Client: What is the target, and where does the binder sit?

Consultant: It is a CBS domain-containing protein from Methanosarcinales, possibly just one domain of it. The site is mostly helical, with adjoining loops.

Client: Here is the target sequence: MPENYSDIFIRDIMTQDVIAVHEDDPVEHIFELFDKYHFNTYPVVNNEGKLTGIIDQDIMLEIIMFHRIPCTKHTHMAAVRSLGESAREIMIPHPVTISPDENLHDAADMMLKHHINRVCVVENDKLVGIISKKNIISEVYKRKEVE

And the starting design, a 70-residue minibinder: SRKEEIKRKKREFRRLVRIYYRKMKRLDELKARGGASKKEIEKLEDEIYEVVKEASKIQLEIILLRLKNN

Structure prediction before any mutation:
Amino acid sequence: MPENYSDIFIRDIMTQDVIAVHEDDPVEHIFELFDKYHFNTYPVVNNEGKLTGIIDQDIMLEIIMFHRIPCTKHTHMAAVRSLGESAREIMIPHPVTISPDENLHDAADMMLKHHINRVCVVENDKLVGIISKKNIISEVYKRKEVE
Amino acid sequence: SRKEEIKRKKREFRRLVRIYYRKMKRLDELKARGGASKKEIEKLEDEIYEVVKEASKIQLEIILLRLKNN
């Protein structure tokens, strides 16, 4: 039976040990990260732990493929990104984020609206966690076993 | 050596990036004037694309050389 999930807060189900990229990390380190871990996105942080951007697999594919794709299909941002040497230069700045005080429904709505699998959880400009579709699905399943 | 090859490719990459920004500045100036022909703008855009294409290829080569562990 469906439940109202408005009382499940993101802080209670999010992943807190976030694997993130530093703004100054060179692009080759990011390739290593995508090979070592099987996530499709990584948050980018500065020295203060502040979320500054996100890097996804599409960005990495653009870097790999730019020189082979006809110019009529490129945007200015894709061209600039293909010349980037660091995470700061290739990242998507100002990613959508969510507060740990929001609920499971808010996270799911955001993931569906923006077609994303993982959302960075930010509190006072600091990256404090990440919430994924897997976190949500697992929590719903767990709740069916608890009356 | 690999280190020397990377250094040479970085120099070439940086030169191409400077050319890219110079041509982009010229393109912005042509568009701001409003008197440039469509053909003139398209020719410069094609030149810019070829520079970025070559620079991005060299950047990928540098990335792959740095990733090689053997």
């Amino acid at each position: 039976m469906p439940e109202n999930y408005s009382d499940i807060f993101i802080r209670d189900i999010m992943t807190q040990d976030v694997i993130a990229v530093h703004e100054d990390d060179p692009v080759e380190h990011i390739f290593e990260l995508f090979d070592k871990y099987h996530f499709n996105t990584y948050p980018v942080v500065n020295n203060e732990g502040k979320l500054t951007g996100i890097i996804d697999q599409d960005i990495m594919l653009e870097i790999i493929m730019f020189h082979r794709i006809p110019c009529t299909k490129h945007t200015h941002m894709a061209a600039v990104r293909s010349l980037g040497e660091s995470a700061r230069e290739i990242m998507i700045p100002h990613p959508v984020t969510i507060s740990p005080d929001e609920n499971l429904h808010d996270a799911a709505d955001m993931m569906l609206k923006h077609h994303i699998n993982r959302v960075c959880v930010v509190e006072n400009d600091k990256l404090v966690g990440i919430i994924s579709k897997k976190n949500i699905i697992s929590e719903v399943y767990k709740r069916k076993e608890v009356e | 050596s690999r280190k020397e090859e990377i250094k040479r490719k970085k120099r070439e990459f940086r030169r191409l990036v400077r050319i890219y920004y110079r041509k982009m500045k010229r393109l912005d100036e042509l568009k701001a004037r409003g008197g440039a022909s469509k053909k003139e703008i398209e020719k410069l855009e094609d030149e810019i694309y070829e520079v970025v294409k070559e620079a991005s290829k060299i950047q990928l080569e540098i990335i792959l050389l740095r990733l090689k562990n053997n």

Consultant: Its two helices face a surface that includes the target's Phe31, Phe66 and Leu83, along with the acidic Glu28, Glu32 and Glu85. All structures and binding outcomes here are model predictions, not assay measurements.

Client: Each trial changes the running best binder. What does L67I do?

Consultant: Leu67, on the second helix, touches the target's Glu28, Phe31 and Glu32. The variant ranks about the same, so leucine stays. Isoleucine keeps Glu28 and Phe31, suggesting that the Glu32 contact matters little.

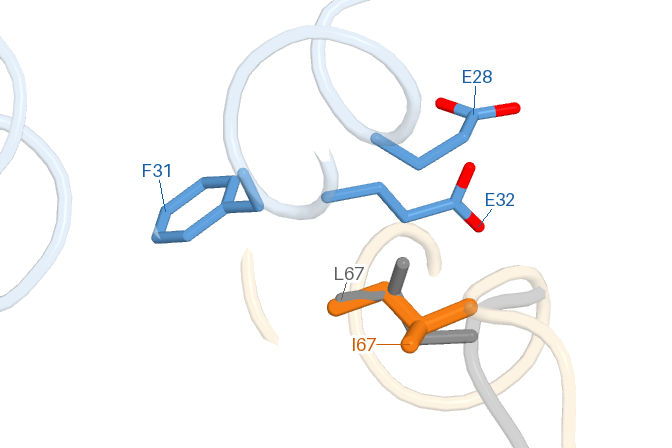
L67I beside the target's Glu28, Phe31 and Glu32, with the old side chain gray, the new one orange and target residues blue. The close-ups each come from a single predicted structure, whose polar contacts are dashed; the text counts only contacts that most of the models share.

Client: And L60Y, on the same helix?

Consultant: Leu60 rests against the target's Ile64. With tyrosine, predicted affinity is lower, and the change is dropped. The model cannot place this variant reliably; the ring may fit poorly where two aliphatic side chains meet.

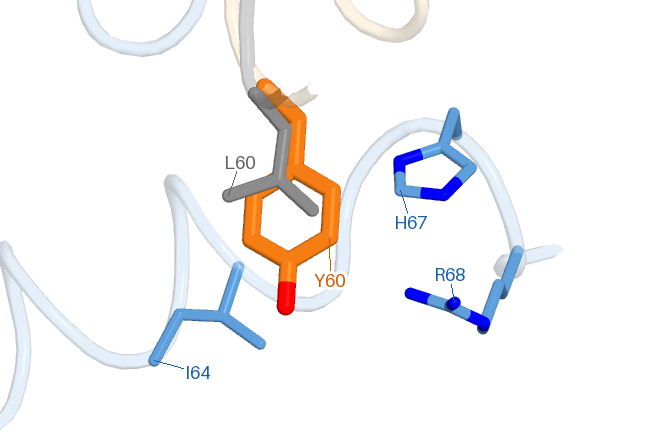
L60Y with the target's Ile64, His67 and Arg68.

Client: What about V17T with A55L?

Consultant: Val17, on the first helix, and Ala55, on the second, only graze the target's Leu83. The pair is disfavored by the calculation and discarded. No dependable complex emerges, so either added polarity or added bulk could be responsible.

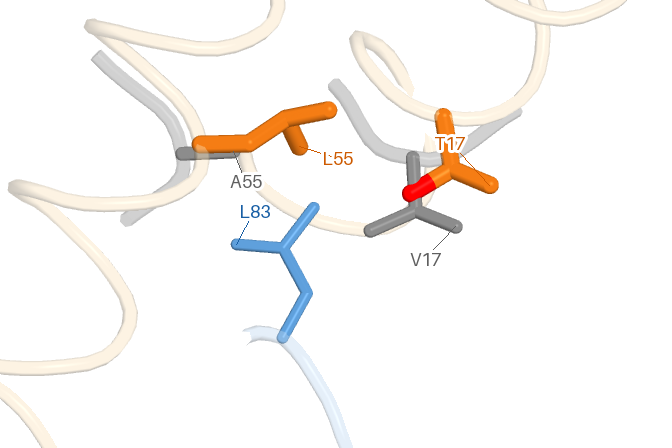
V17T and A55L around the target's Leu83.

Client: How does S56T fare?

Consultant: Ser56 lies against the target's Phe66. Computed binding goes down, so serine remains. The binder's position becomes uncertain, perhaps because there is no room for threonine's extra methyl group.

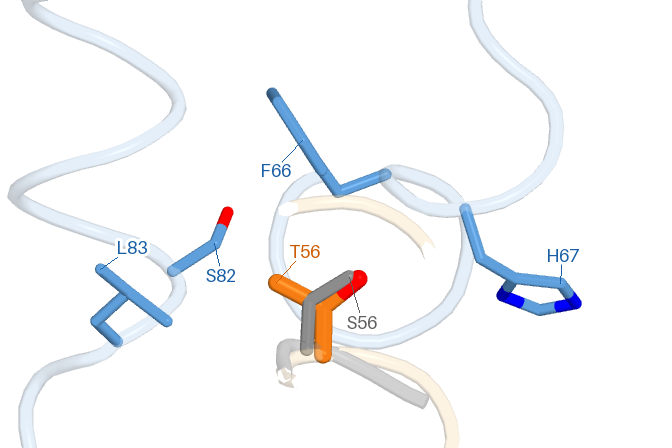
S56T near the target's Phe66, His67, Ser82 and Leu83.

Client: What happens with Y49A?

Consultant: Tyr49, on the second helix, touches the target's Phe66, Cys71 and His74 and hydrogen-bonds to its Ile69 backbone. Predicted affinity is essentially unchanged, and the change is not kept. Alanine reaches only Cys71, so the ring apparently contributes little despite its contacts.

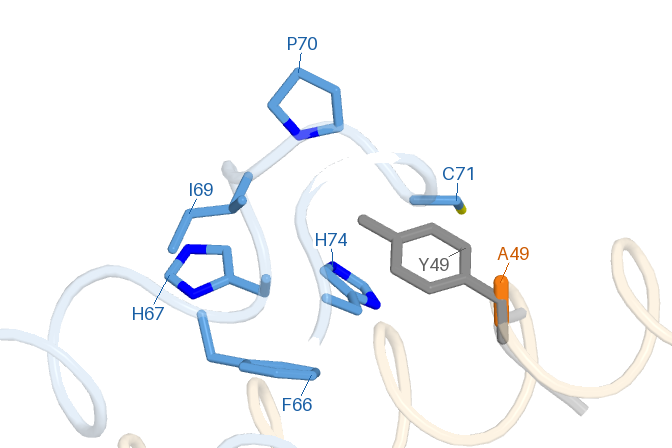
Y49A with the target's Phe66, Ile69, Cys71 and His74.

Client: And K10R, Y49I and S56H together?

Consultant: Lys10, on the first helix, forms a salt bridge with the target's Glu85, while Tyr49 and Ser56 both meet its Phe66. This variant ranks far worse and is dropped. It has no trustworthy placement. Crowding by His56 would fit the threonine result, but the changes cannot be separated.

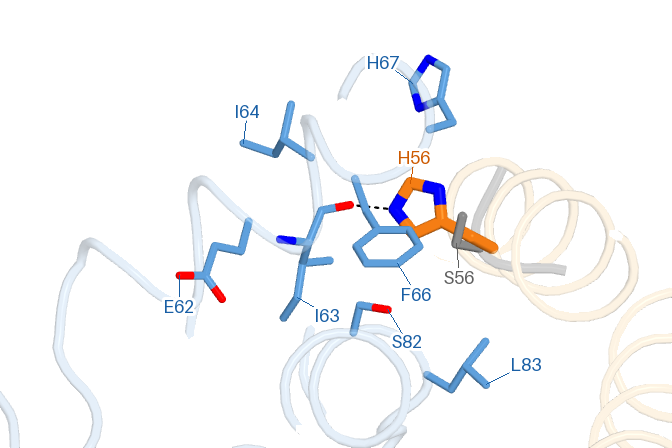
S56H among the target's Ile64, Phe66, His67 and Leu83.

Client: What about K57Y with L60R?

Consultant: Lys57 leans on the target's His67, and Leu60 on its Ile64. By the model, the variant is less likely to bind, so neither change stays. Its docking is unresolved, though both substitutions tried at position 60 are consistent with a preference for leucine.

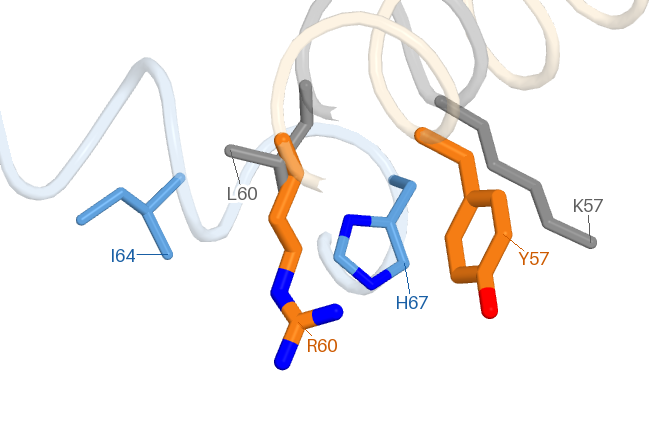
K57Y and L60R facing the target's Ile64 and His67.

Client: How about Y49L?

Consultant: This replaces the tyrosine spanning the target's Phe66, Cys71 and His74. Computed binding holds about level, and the running best stands. Leucine retains Cys71 and His74, again suggesting a tolerant position.

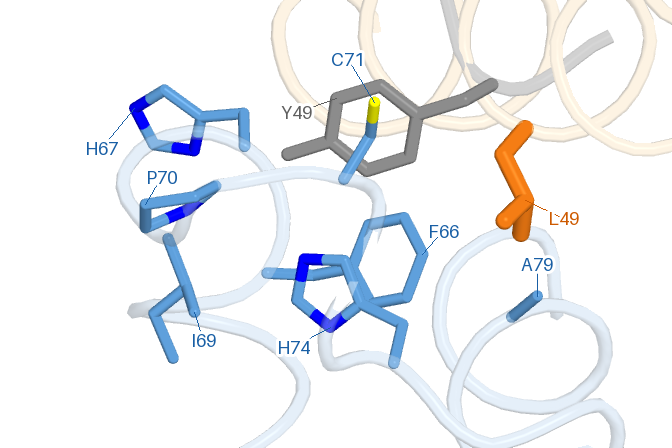
Y49L near the target's Phe66, Cys71 and His74.

Client: And K10Y?

Consultant: Lys10 supplies that salt bridge to the target's Glu85. The variant ranks better and becomes the running best. Tyr10 both hydrogen-bonds to Glu85 and lies against it, which may be worth more than a flexible, exposed charge pair.

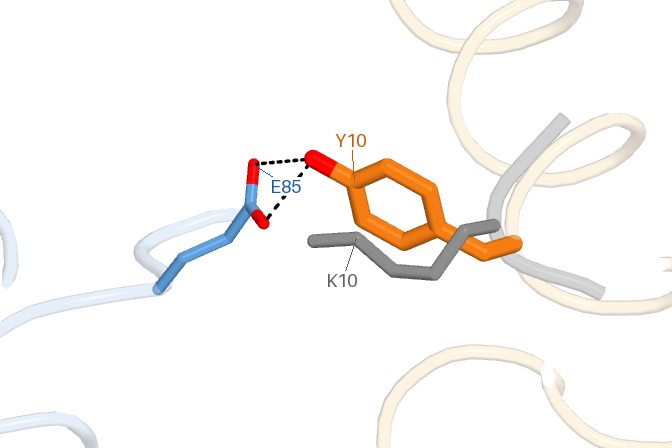
K10Y beside the target's Glu85.

Client: What do V52A and A55G do?

Consultant: Val52 touches the target's Phe66, Ala79 and Leu83, and Ala55 skims Leu83. Predicted affinity is higher, and both are carried forward. Ala52 keeps only Phe66, and Gly55 still skims Leu83. However, the binder's Val17 now settles against Leu83 and its Tyr20 reaches Ala79, so less bulk may let the first helix approach more closely.

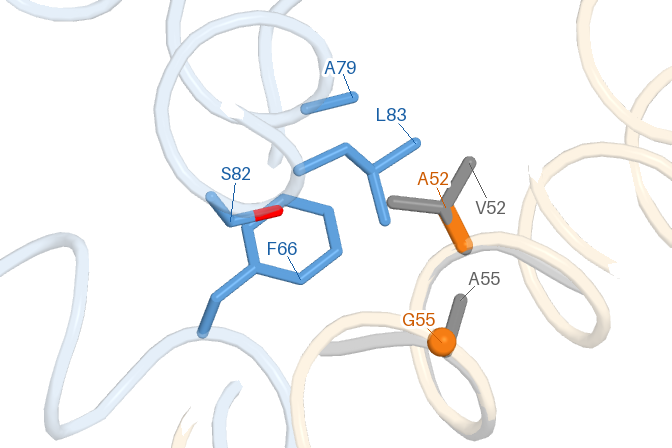
V52A and A55G with the target's Phe66, Ala79 and Leu83.

Client: What about F13Y, Y49W and A52L?

Consultant: Phe13 touches the target's Leu83 and Glu85, Tyr49 now its Pro70 and His74, and Ala52 its Phe66. The combination ranks worse and is set aside. Tyr13 adds a hydrogen bond to the Leu83 backbone, Trp49 meets Phe66, Cys71 and His74, and Leu52 spans Phe66, Ala79 and Leu83. Yet the binder's Tyr20 loses Ala79, so the added bulk may prop the first helix away.

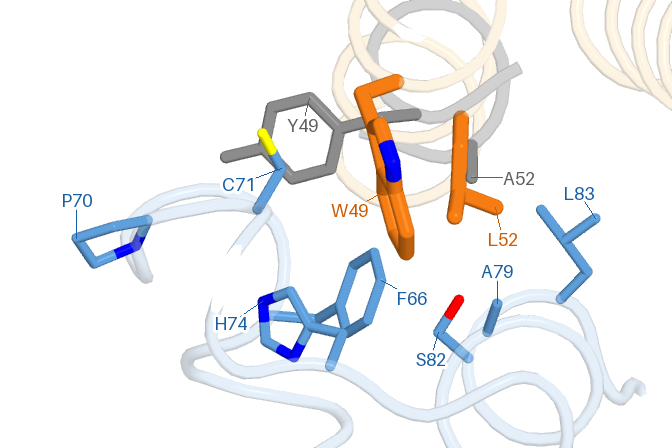
Y49W and A52L near the target's Phe66, Cys71, His74, Ala79 and Leu83.

Client: How does R14Y do?

Consultant: Arg14 makes a salt bridge with the target's Glu85 in the running best. The calculation disfavors the change, so arginine stays. Tyr14 hydrogen-bonds to Glu85 and rests against it, but the binder's Tyr10 loses that partner and its Val17 leaves Leu83, although Tyr49 gains Ala79. The tyrosines seem to compete for one glutamate.

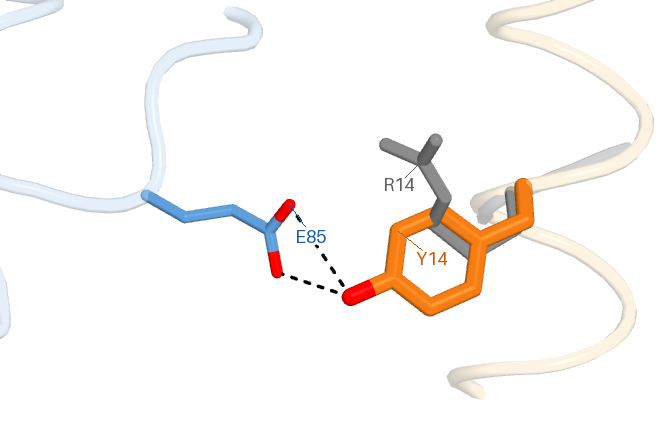
R14Y beside the target's Glu85.

Client: And Y49A on this running best?

Consultant: Here Tyr49 contacts the target's Pro70 and His74. The ranking scarcely moves, and tyrosine remains. Ala49 and the binder's neighboring Glu50 both meet the target's Cys71, perhaps offsetting the lost ring.

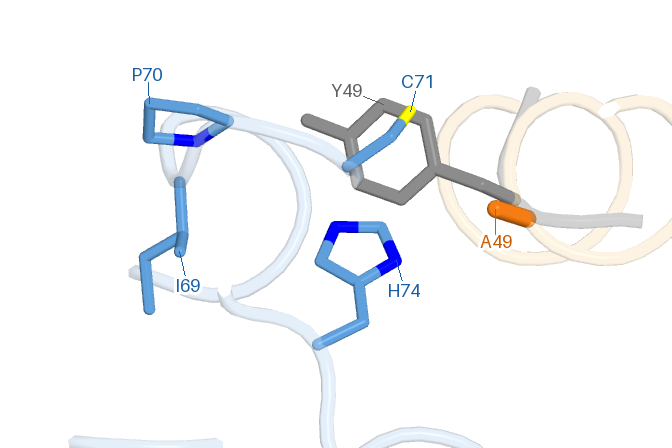
Y49A with the target's Pro70, Cys71 and His74.

Client: What about A52V, L67A and N70H?

Consultant: Ala52 touches the target's Phe66 and Leu67 its Glu28 and Glu32, while the binder's terminal Asn70 hydrogen-bonds to Glu32. Computed binding goes down sharply, and none is kept. Val52 regains Ala79 and Leu83, but the binder's Val17 loses Leu83, and Ala67 and His70 only brush the glutamates. Both central crowding and a looser end could contribute.

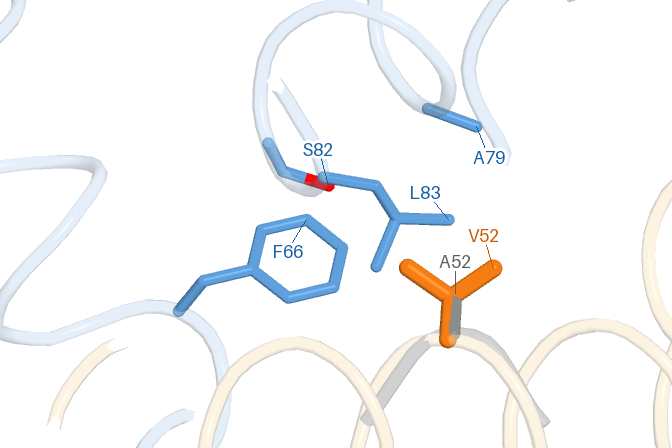
A52V with the target's Phe66, Ala79 and Leu83.

Client: And Y10D with Y20R?

Consultant: Tyr10 holds the target's Glu85, and Tyr20 covers its Ala79 and Leu83. The model finds this variant far less likely to bind, so both tyrosines stay. No reliable arrangement is predicted. Aspartate might repel Glu85, and arginine would bring charge to a hydrophobic patch.

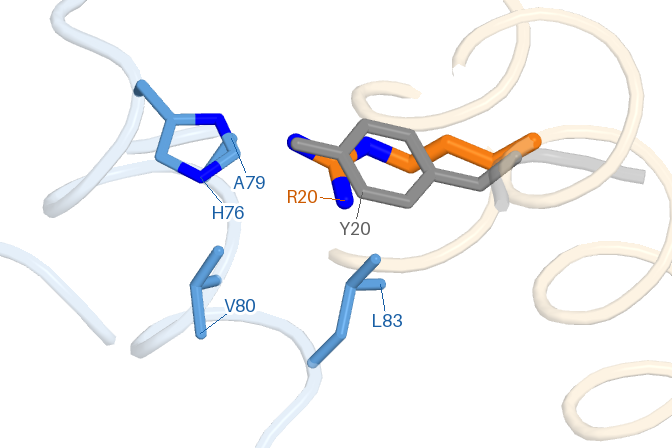
Y20R, laid onto the earlier design's pose, near the target's His76, Ala79, Val80 and Leu83.

Client: What happens with Y49A, S56A and Q59H?

Consultant: Tyr49 touches the target's Pro70 and His74, Ser56 its Phe66 and Ser82, and Gln59 hydrogen-bonds to its Gly84 backbone. The calculation favors this set, which becomes the running best. Ala49 meets Cys71, Ala56 keeps Phe66, and His59 hydrogen-bonds to the Ser82 backbone while lying against Glu85. Since Y49A alone is neutral, the gain probably comes from a small nonpolar residue beside Phe66, the histidine's contacts, or both.

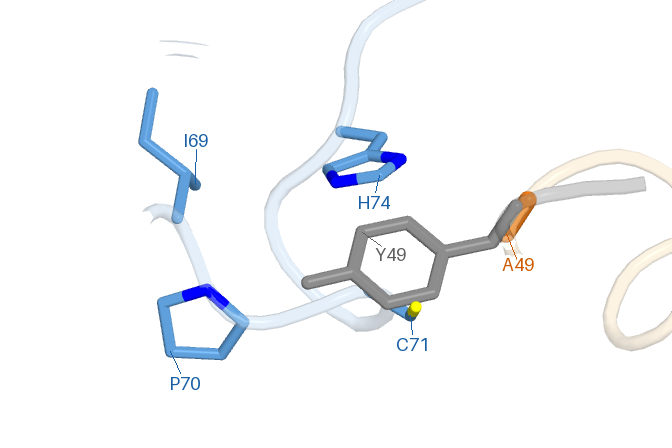
Y49A near the target's Pro70, Cys71 and His74.

Client: How about Y10K with I63L?

Consultant: Tyr10 engages the target's Glu85, and the binder's Ile63 sits against the target's Val27, Glu28 and Phe31. Predicted affinity is much lower, and both are rejected. Lys10 hardly reaches Glu85, and Leu63 loses Phe31. Undoing the earlier tyrosine gain probably accounts for some of this, and leucine's different branching may add to it.

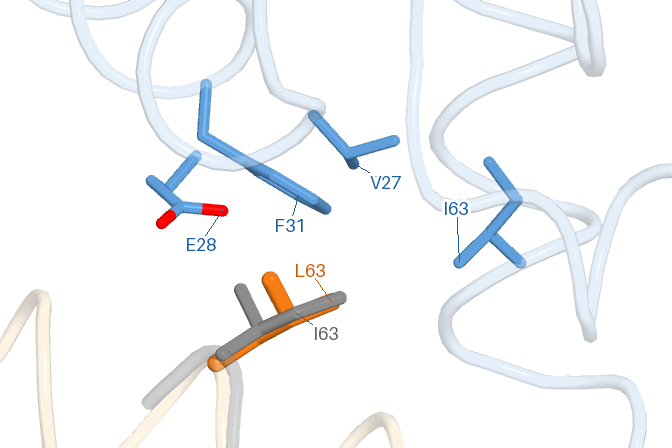
I63L with the target's Val27, Glu28 and Phe31.

Client: And R66Y?

Consultant: Arg66 rests against the target's Glu28 and forms a salt bridge with it. This variant ranks worse, so arginine remains. Tyr66 keeps the contact without the charge pair. The binder's Tyr10 switches its hydrogen bond to Glu28, and both it and His59 lose Glu85, suggesting that the arginine helps organize this region.

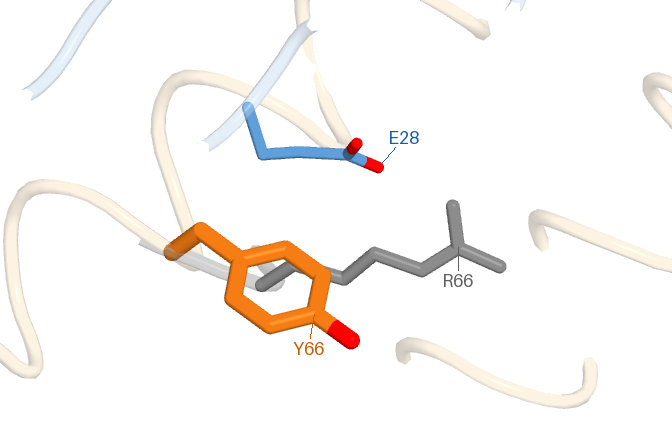
R66Y beside the target's Glu28.

Client: What does Y20F do?

Consultant: Tyr20 lies over the target's Ala79 and Leu83. Computed binding goes up, and the change is kept. Phe20 holds those contacts and adds Val80, while the binder's Glu45 gains a hydrogen bond to the target's His76 and Ala49 reaches His74. Without the hydroxyl, the ring probably fits this nonpolar patch better.

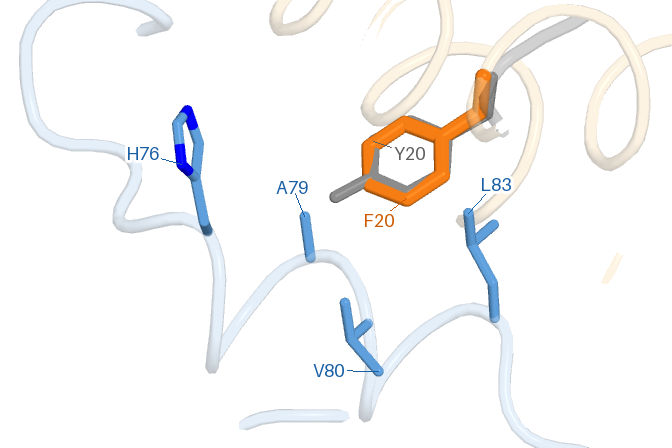
Y20F with the target's His76, Ala79, Val80 and Leu83.

Client: Which design is best overall?

Consultant: The one carrying K10Y, Y20F, Y49A, V52A, A55G, S56A and Q59H, which ranks far better than the start and has a confidently predicted interface: SRKEEIKRKYREFRRLVRIFYRKMKRLDELKARGGASKKEIEKLEDEIAEVAKEGAKIHLEIILLRLKNN

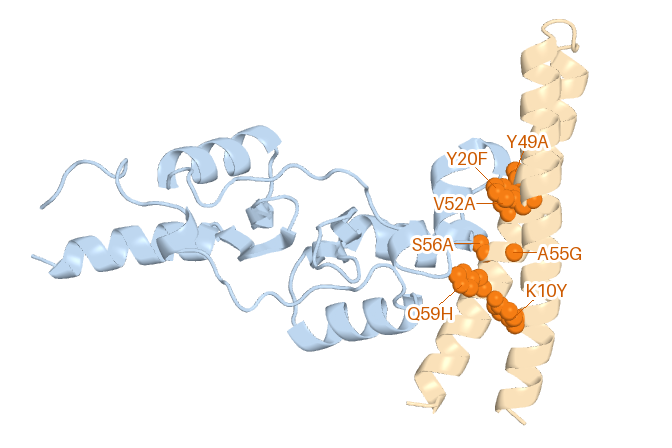
The whole final complex, with the target pale blue, the binder pale orange and side chains that differ from the start as orange spheres.

Client: So what does this target want from a binder?

Consultant: The predictions favor hydrophobic binder residues around the target's Leu83: Phe13, Val17 and Phe20, which also covers Ala79 and Val80. Opposite the target's Phe66 and Leu83, they favor small residues at binder positions 52, 55 and 56, though those gains come from combined changes.

The target's Glu85 is best served in the model by Tyr10 and Arg14, with His59 alongside, and its Glu28 by Arg66. The binder's Leu60 suits the target's Ile64, and its Ile63 and Leu67 cover the target's Phe31. Isoleucine also serves at position 67, and position 49 accepts tyrosine, leucine or alanine.

The calculations argue against tyrosine at binder positions 14, 60 or 66 and threonine at 56. Less certainly, they discourage bulk at 52 or 55, an acid at 10 and charge at 20.